Designing an antibody against a DNA polymerase V subunit

Our target is the autoproteolytic subunit of translesion error-prone DNA polymerase V from Betaproteobacteria: MSLDAHLVEHREATFFARVAGDSMTGFGIHDGDLLVVDRAREAADRSVVIAVVDGEFTVKQLCRLPEGVLLRACGQGHGDILVTAEQNLTIWGVVRWAIHRV

Our starting antibody Fv, numbered sequentially along each chain, is: VH: EVQLQQSGPGLVKPSQTLSLTCAISGDSDPGELALWNWIRQSPSRGLEWLGRTSLLNPDWNDYAVSVKSRITINPDTSKNQFSLQLNSVTPEDTAVYYCARFEVLLRYDGPIITDSVWGQGTMVTVSS VL: QAVVTQPASVSGSPGQSITISCTGTSSDIGNYKDISWYQQHPGKAPKLIIYEVSKRPSGISYRFSGSKSGNTASLTISGLQAEDEANYYCSSSGSGLSFGGGTKVTVL

Predicted complex (target, then binder):
Amino acid sequence: MSLDAHLVEHREATFFARVAGDSMTGFGIHDGDLLVVDRAREAADRSVVIAVVDGEFTVKQLCRLPEGVLLRACGQGHGDILVTAEQNLTIWGVVRWAIHRV
Amino acid sequence: EVQLQQSGPGLVKPSQTLSLTCAISGDSDPGELALWNWIRQSPSRGLEWLGRTSLLNPDWNDYAVSVKSRITINPDTSKNQFSLQLNSVTPEDTAVYYCARFEVLLRYDGPIITDSVWGQGTMVTVSS
Amino acid sequence: QAVVTQPASVSGSPGQSITISCTGTSSDIGNYKDISWYQQHPGKAPKLIIYEVSKRPSGISYRFSGSKSGNTASLTISGLQAEDEANYYCSSSGSGLSFGGGTKVTVL
């Protein structure tokens, strides 16, 4: 089995991005990791996504709540974004893999 | 290594549309996420960011408030280039226009710009 | 249009250290995560020399250092050399990019 065939489901809609910082270790994502991001996949509840809120890129867990969409960091309450009606949210893709070099 | 080559006319009459193109060549590493920007510079305004787009998400744009009603930035992934159109120009739009690639790292609370590659600049004069 | 303010000029003698300030409102500098500095020689495009307040891209001399305190970001150039004579711009990113008005550095 090639890693490419296993990791990359939608080739023309897949891109890679590097991560900085350690605020996402609760998602298993560490500083310097290479993310495999699928732009063709619809984000489900609890998906880890690359989102843009008012022009600012972020990596969060998407949570669907009765009052709207919450973009969670890996910890309770800290760094979370409750998306309001005044904000522009774009989901750039669903994070499928984090590749960590040991 | 990525290189940017600008093209477009250097003289535009008032009320017309300024139109510039930025051609992208060279290779980048697969893990590099980049945004593609237009920035202008004049003696009276200094450096002024106009907007940005993505070749990965070509329907997405982010424009400076000061020009949002007049600007369009179009990515063209098939030609590996992106363009600027600025409508209804006045002499105050006279400037050197730059295209720029900004490489970013993702963070939970916003991206970090870690590198930039700029075009050579195009002097655009708006005069009758 | 620029949200941040820089001095128009700063000068120093070869070998000295100089500091350029970049001051904004409490919401412009204090809250920004990515404060950058660009160097621009006459007739050339700007070049990124500091990002994320204090980090240097590859190939940038250790003589360039950055810091932030409250609503003010600072660029320090130590061991001033003739080739440091240029314009320097601070920049902050939020919902877009903002540039300071620029500071001309003169080496005496």
């Amino acid at each position: 089995m090639s890693l490419d065939a296993h990791l990359v489901e939608h080739r023309e809609a897949t891109f890679f991005a590097r991560v900085a910082g350690d605020s996402m270790t609760g998602f298993g994502i560490h500083d310097g990791d290479l993310l495999v991001v699928d732009r063709a996949r619809e984000a489900a509840d609890r998906s880890v996504v690359i989102a843009v809120v008012d022009g600012e890129f972020t990596v969060k867990q998407l949570c669907r709540l009765p009052e709207g969409v919450l973009l969670r960091a890996c910890g309770q309450g800290h760094g979370d974004i409750l998306v309001t009606a005044e904000q522009n949210l774009t989901i750039w893709g669903v994070v499928r893999w984090a590749i960590h070099r040991v | 290594e990525v290189q940017l080559q600008q093209s477009g006319p250097g003289l535009v009459k008032p009320s017309q549309t300024l139109s510039l193109t930025c051609a992208i060549s060279g290779d980048s590493d697969p893990g590099e996420l980049a945004l593609w920007n237009w920035i202008r510079q004049s003696p009276s305004r200094g450096l002024e960011w106009l907007g940005r787009t993505s070749l990965l998400n070509p329907d997405w744009n982010d424009y400076a408030v000061s020009v949002k009603s007049r600007i369009t930035i179009n990515p063209d992934t098939s030609k590996n280039q992106f363009s600027l159109q600025l409508n209804s120009v006045t002499p105050e739009d006279t400037a050197v226009y730059y295209c720029a690639r900004f490489e970013v790292l993702l963070r939970y609370d916003g991206p970090i710009i870690t590198d930039s590659v700029w075009g050579q600049g195009t002097m655009v004069t708006v005069s009758s | 249009q620029a949200v941040v303010t820089q001095p128009a000029s700063v000068s120093g003698s070869p070998g000295q250290s100089i500091t350029i300030s970049c001051t904004g409102t409490s919401s412009d500098i204090g809250n920004y995560k990515d404060i950058s500095w660009y160097q621009q020689h006459p007739g050339k495009a700007p070049k990124l020399i500091i990002y994320e307040v204090s980090k240097r891209p590859s190939g940038i001399s250790y003589r360039f250092s950055g810091s932030k305190s409250g609503n003010t970001a600072s660029l320090t150039i130590s061991g001033l050399q003739a080739e440091d004579e240029a314009n320097y711009y601070c920049s902050s990113s939020g919902s877009g990019l903002s540039f300071g008005g620029g500071t001309k550095v003169t080496v005496l």

Nobody has measured binding here; every structure and outcome is a computed prediction.

We begin with heavy-chain R107K, D109E and G110N in CDR-H3. The starting antibody has no reliable placement on the target, so we cannot say what the old residues touch. Scored against this first running best, the variant's predicted binding is worse. Keeping both charges while enlarging a glycine leaves the placement unresolved.

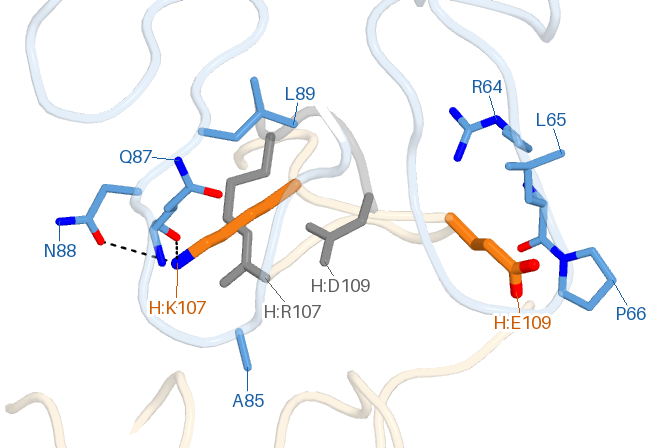
Heavy-chain R107K and D109E are overlaid near target R64 and Q87, with old side chains gray, new ones orange and target residues blue. Dashes in these pictures mark polar contacts in a single prediction; a bond that most other predictions lack is treated as absent in the text.

Next come heavy-chain N57Y in CDR-H2 and D109T. Adding this aromatic ring and removing the acid should make binding weaker, the prediction says. No dependable contacts emerge to explain why.

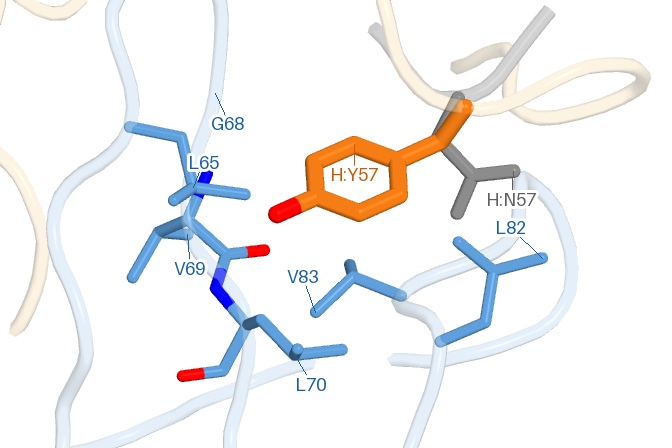
Heavy-chain N57Y is overlaid near target L65 and L70.

Step three pairs heavy-chain L35V in CDR-H1 with P111K in CDR-H3. The modelled interaction suffers. Losing proline may loosen the loop, but the complex is too uncertain to tell.

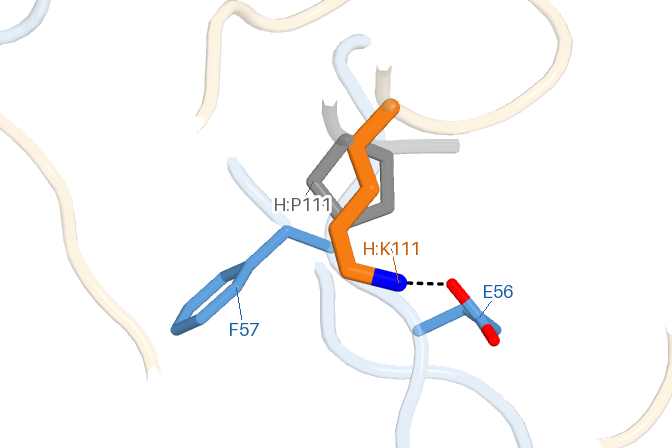
Heavy-chain P111K appears with target E56 and F57.

Now take heavy-chain N57S and Y108V, with light-chain G94A in CDR-L3. Predicted binding is judged worse than the running best's. Two smaller side chains and an added methyl still give no settled complex.

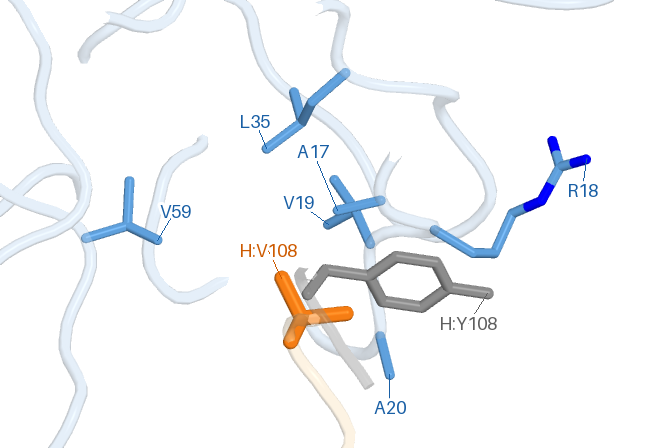
Heavy-chain Y108V is overlaid near target A17 and V59.

Heavy-chain L105H and D109G remove a greasy side chain and an acid from CDR-H3. We expect weaker binding, again without trustworthy contacts to interpret.

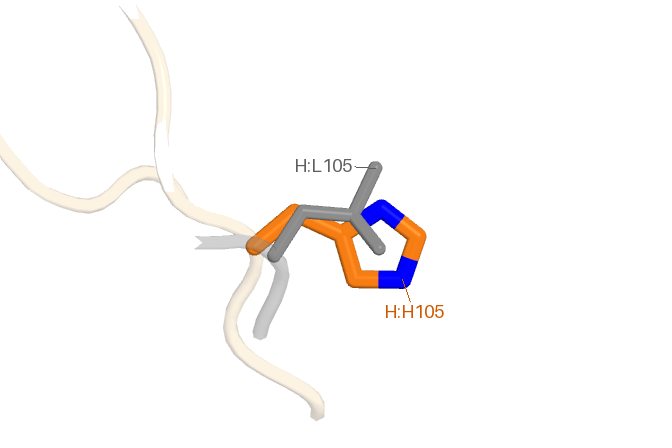
Heavy-chain L105H is overlaid with no target residue nearby.

Step six enlarges two residues, through heavy-chain L35F and light-chain G94S. The computed interaction suffers, and the antibody's position stays uncertain.

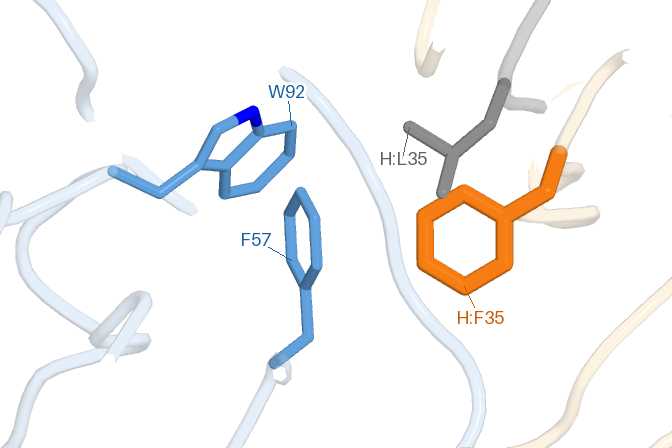
Heavy-chain L35F appears with target F57 and W92.

In CDR-H2, we try heavy-chain S54W and N57Q. This variant is predicted to bind worse. The extra bulk brings no definite docking.

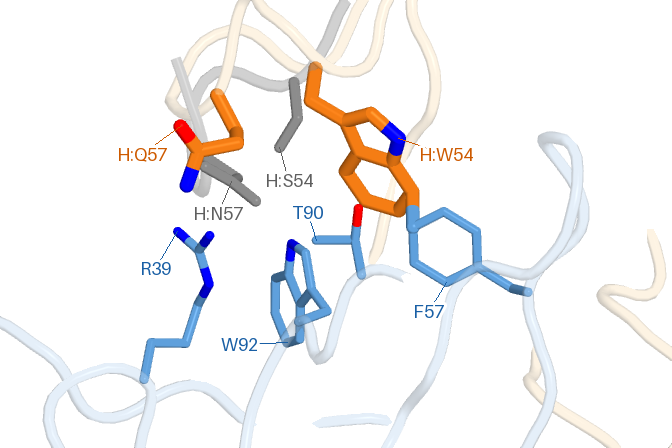
Heavy-chain S54W and N57Q appear with target R39 and W92.

Heavy-chain L106F and R107W put aromatic rings into CDR-H3. Adding them is expected to weaken binding, for reasons the uncertain structure cannot supply. The start remains the running best.

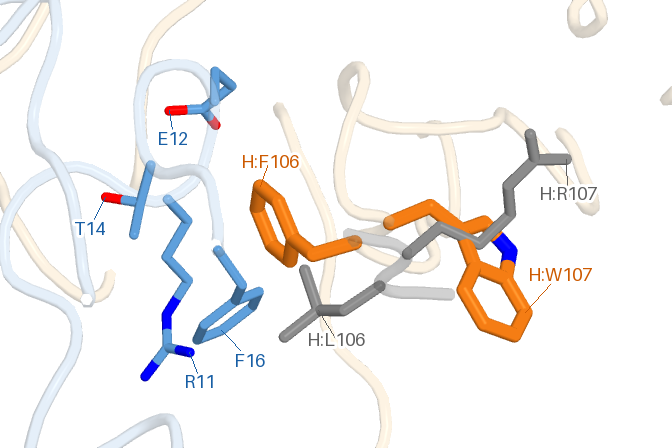
Heavy-chain L106F and R107W are overlaid near target R11 and F16.

Step nine combines heavy-chain G31R in CDR-H1 with L55F in CDR-H2. The predicted interaction benefits, and we carry both forward. We now have a credible complex. Heavy-chain R31 forms a salt bridge with target D4, and both rests against target F16 and pairs with its backbone. Heavy-chain F55 makes no lasting contact. The arginine may anchor the loop despite the like charge of nearby target R11, but neither mutation is tested alone.

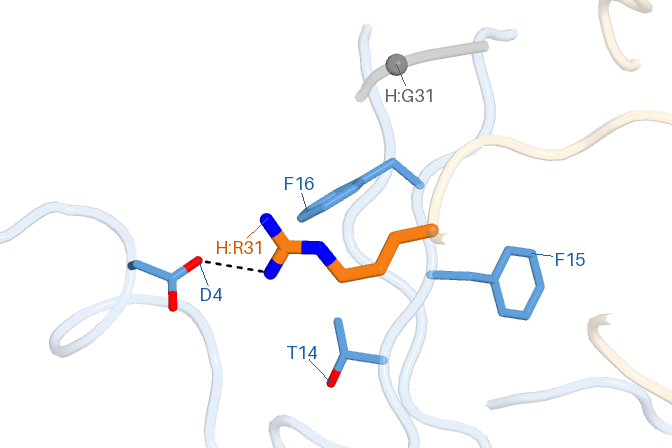
Heavy-chain G31R is overlaid near target D4 and F16.

Next are heavy-chain N57E and P111Y, with light-chain S95E. The old residues respectively lean on target W92, graze F57 and hydrogen-bond to E56. Scored against the running best, predicted binding is about equivalent, so we keep none.

Heavy-chain E57 gains a salt bridge to target R39, and heavy-chain Y111 lies against target F57. However, light-chain E95 sits beside another acid, target D54, and heavy-chain Y108 loses its hydrogen bond to target T58. Gains and costs plausibly cancel.

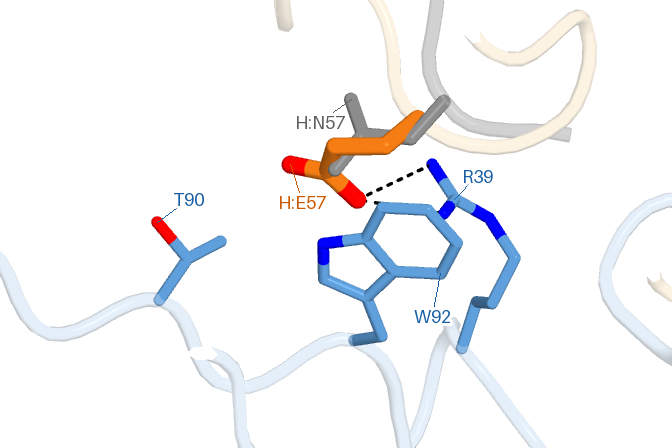
Heavy-chain N57E appears with target R39, T90 and W92.

Now consider heavy-chain L105I, L106R and R107H. All three old residues contact target A20, and the first also touches R18. The middle leucine nestles among target A17, I50, F57 and V59, while its backbone pairs with R18 and A20. These mutations are expected to make binding far weaker. The antibody loses its defined placement. Putting a charge into that hydrophobic patch is the likeliest cause, since burying arginine costs it its surrounding water, though the neighbouring mutations may contribute.

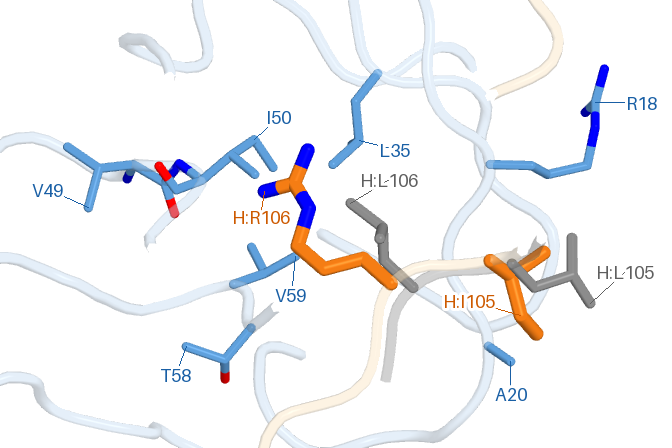
Heavy-chain L106R and L105I are laid onto the earlier complex near target R18, I50 and V59.

Step twelve brings heavy-chain Y108H and P111S. The tyrosine lies against target S23 and H78, with a backbone hydrogen bond to T58; the proline only brushes target F57. The modelled interaction benefits, and both mutations join the running best.

Heavy-chain H108 hydrogen-bonds to target S23 and fits against K60, A73 and H78, while the new serine still just brushes target F57. Heavy-chain R107 gains backbone pairing with target V59, and heavy-chain L33 reaches target F15. A smaller polar ring may let the loop settle along the target's strand, although freeing the backbone from proline could also help.

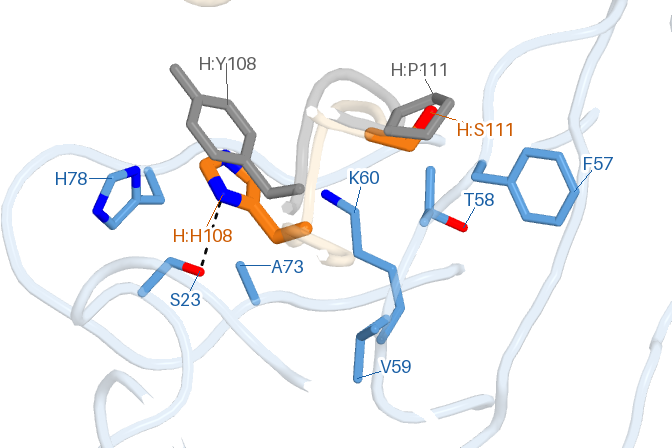
Heavy-chain Y108H and P111S appear with target S23, F57 and K60.

We turn to heavy-chain A34V, S54T and D59K. Of the old residues, only the serine has a steady partner, target W92. Against the running best, computed binding is worse. The threonine touches target F57 instead, heavy-chain R31 loses its salt bridge to target D4, and heavy-chain L56 loses its hydrogen bond to target R39. Perhaps the branched side chains nudge both loops out of position.

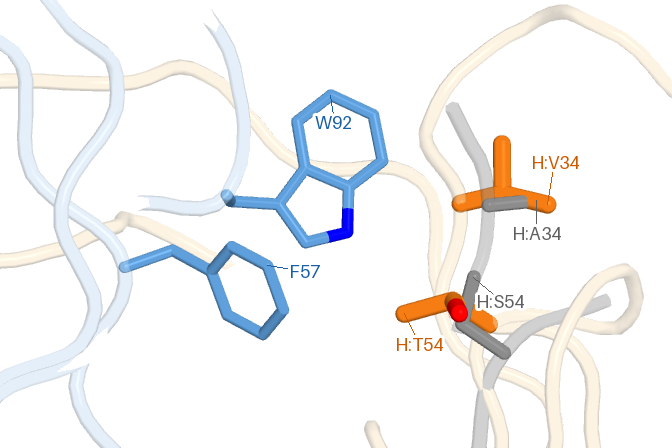
Heavy-chain S54T and A34V appear with target F57 and W92.

What about heavy-chain L33I and L106A? The first leucine touches target F15, A17 and W92 and pairs with the backbone of F16; the second occupies the patch around target I50. The predicted effect is far weaker binding. No reliable complex remains. Alanine is probably too short to fill the patch, and isoleucine's branching may disturb the backbone pairing, but we cannot separate the two.

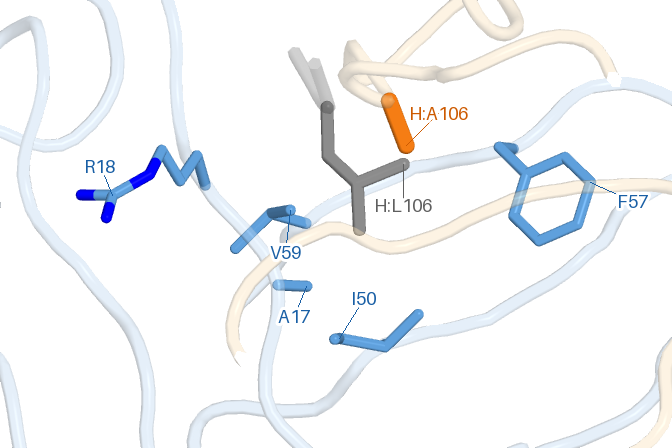
Heavy-chain L106A is laid onto the earlier complex near target A17, I50 and V59.

Step fifteen makes heavy-chain S111R and light-chain G94I. The serine skims target F57, and the glycine skims target G55 and E56. The predicted interaction suffers badly. Although the arginine forms a salt bridge with target E56, the isoleucine finds no steady partner, and heavy-chain L56 again loses its bond to target R39. An added salt bridge apparently cannot offset the cost of fitting large side chains where small ones sat.

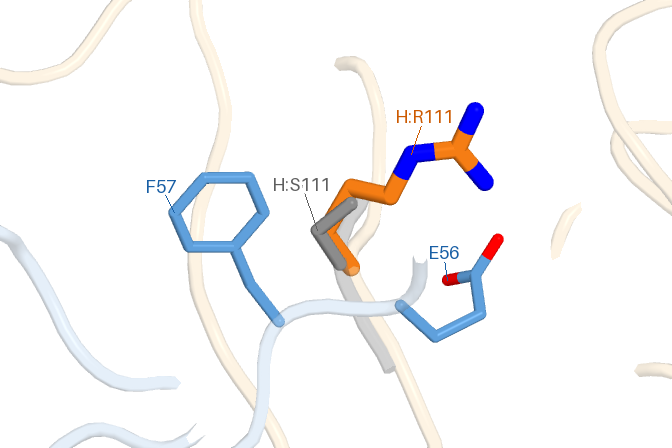
Heavy-chain S111R appears with target E56 and F57.

Next we add positive charge with heavy-chain D59K and D115R and light-chain G96K. None of the old residues holds a steady contact with the target. Predicted binding is judged better, and all three enter the running best.

The new side chains make no steady contact either. Elsewhere, heavy-chain L33 and L56 gain packing against target F57, and the latter also against W92, while heavy-chain L35 and S54 give up contacts with those rings. Altered loop shape or longer-range electrostatics could be responsible; direct contacts do not explain the gain. Heavy-chain D59K was also in a losing combination, so it is no guarantee.

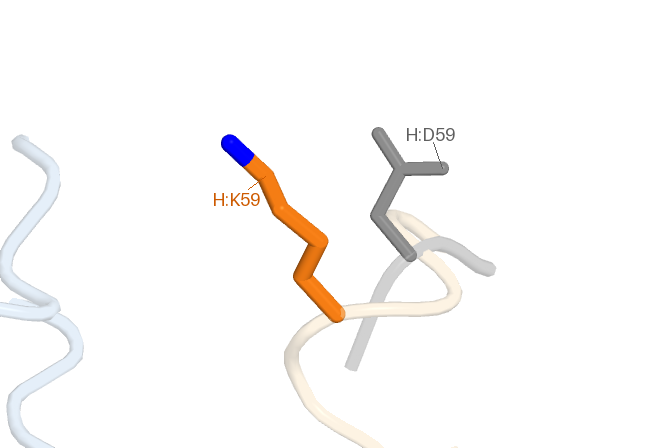
Heavy-chain D59K is overlaid with no target residue nearby.

Now take heavy-chain S54T and V104P, with light-chain S93Y. The valine grazes target R18, and neither serine has a steady partner. Adding these is expected to make binding far weaker. The threonine meets target F57, the proline still grazes R18, and the tyrosine brushes E56. Meanwhile, heavy-chain E103 loses its salt bridge to target R18, and heavy-chain H108 shifts from target M24 toward K60 and A73. Proline may distort CDR-H3, though it is not tested alone.

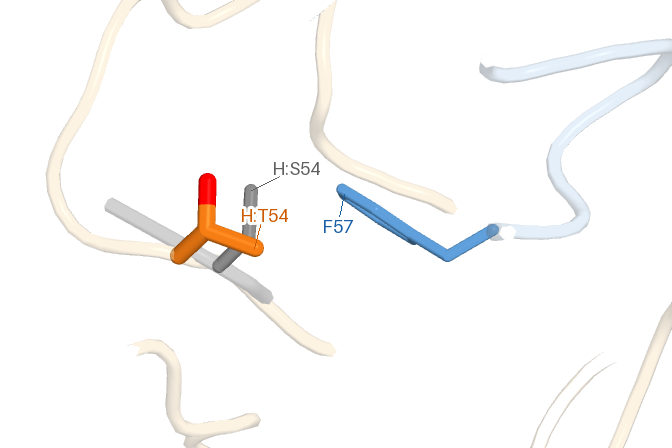
Heavy-chain S54T appears with target F57.

Our overall best therefore carries heavy-chain G31R, L55F, D59K, Y108H, P111S and D115R, plus light-chain G96K. It is predicted to bind far better than the start, with moderate confidence in its interface.

Its sequence is: VH: EVQLQQSGPGLVKPSQTLSLTCAISGDSDPRELALWNWIRQSPSRGLEWLGRTSFLNPKWNDYAVSVKSRITINPDTSKNQFSLQLNSVTPEDTAVYYCARFEVLLRHDGSIITRSVWGQGTMVTVSS VL: QAVVTQPASVSGSPGQSITISCTGTSSDIGNYKDISWYQQHPGKAPKLIIYEVSKRPSGISYRFSGSKSGNTASLTISGLQAEDEANYYCSSSGSKLSFGGGTKVTVL

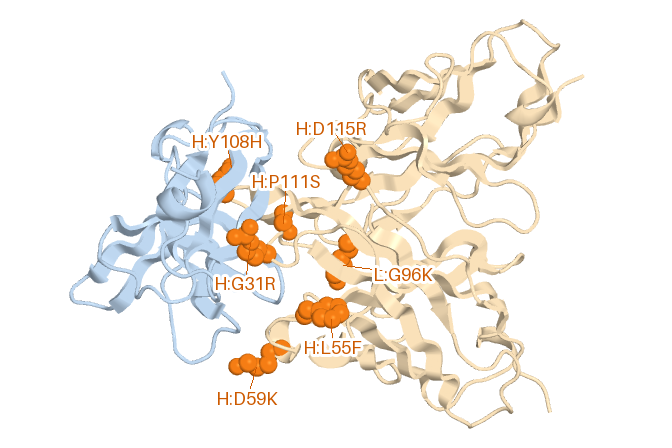
The whole complex shows the target in pale blue, the antibody in pale orange and the mutated side chains as orange spheres.

So what does this target want? The predictions favor heavy-chain loops that pair with its backbone: R31 and L33 with target F16, L106 with target R18 and A20, and R107 with target V59. They favor hydrophobic side chains alongside, with heavy-chain L106 against target A17, I50 and V59, and heavy-chain L33, L56 and W60 covering target F57 and W92.

Around that core, they favor matched polar partners: a base at heavy-chain 31 for target D4, an acid at heavy-chain 103 for target R18, and a compact hydrogen-bonding ring at heavy-chain 108 for target S23. Small serines at heavy-chain 111 and light-chain 95 hydrogen-bond to target E56.

They disfavor combinations that charge or shorten heavy-chain 106, put proline at heavy-chain 104 or threonine at heavy-chain 54, or enlarge light-chain G94. Because the mutations always come in groups, each single-position preference remains an inference.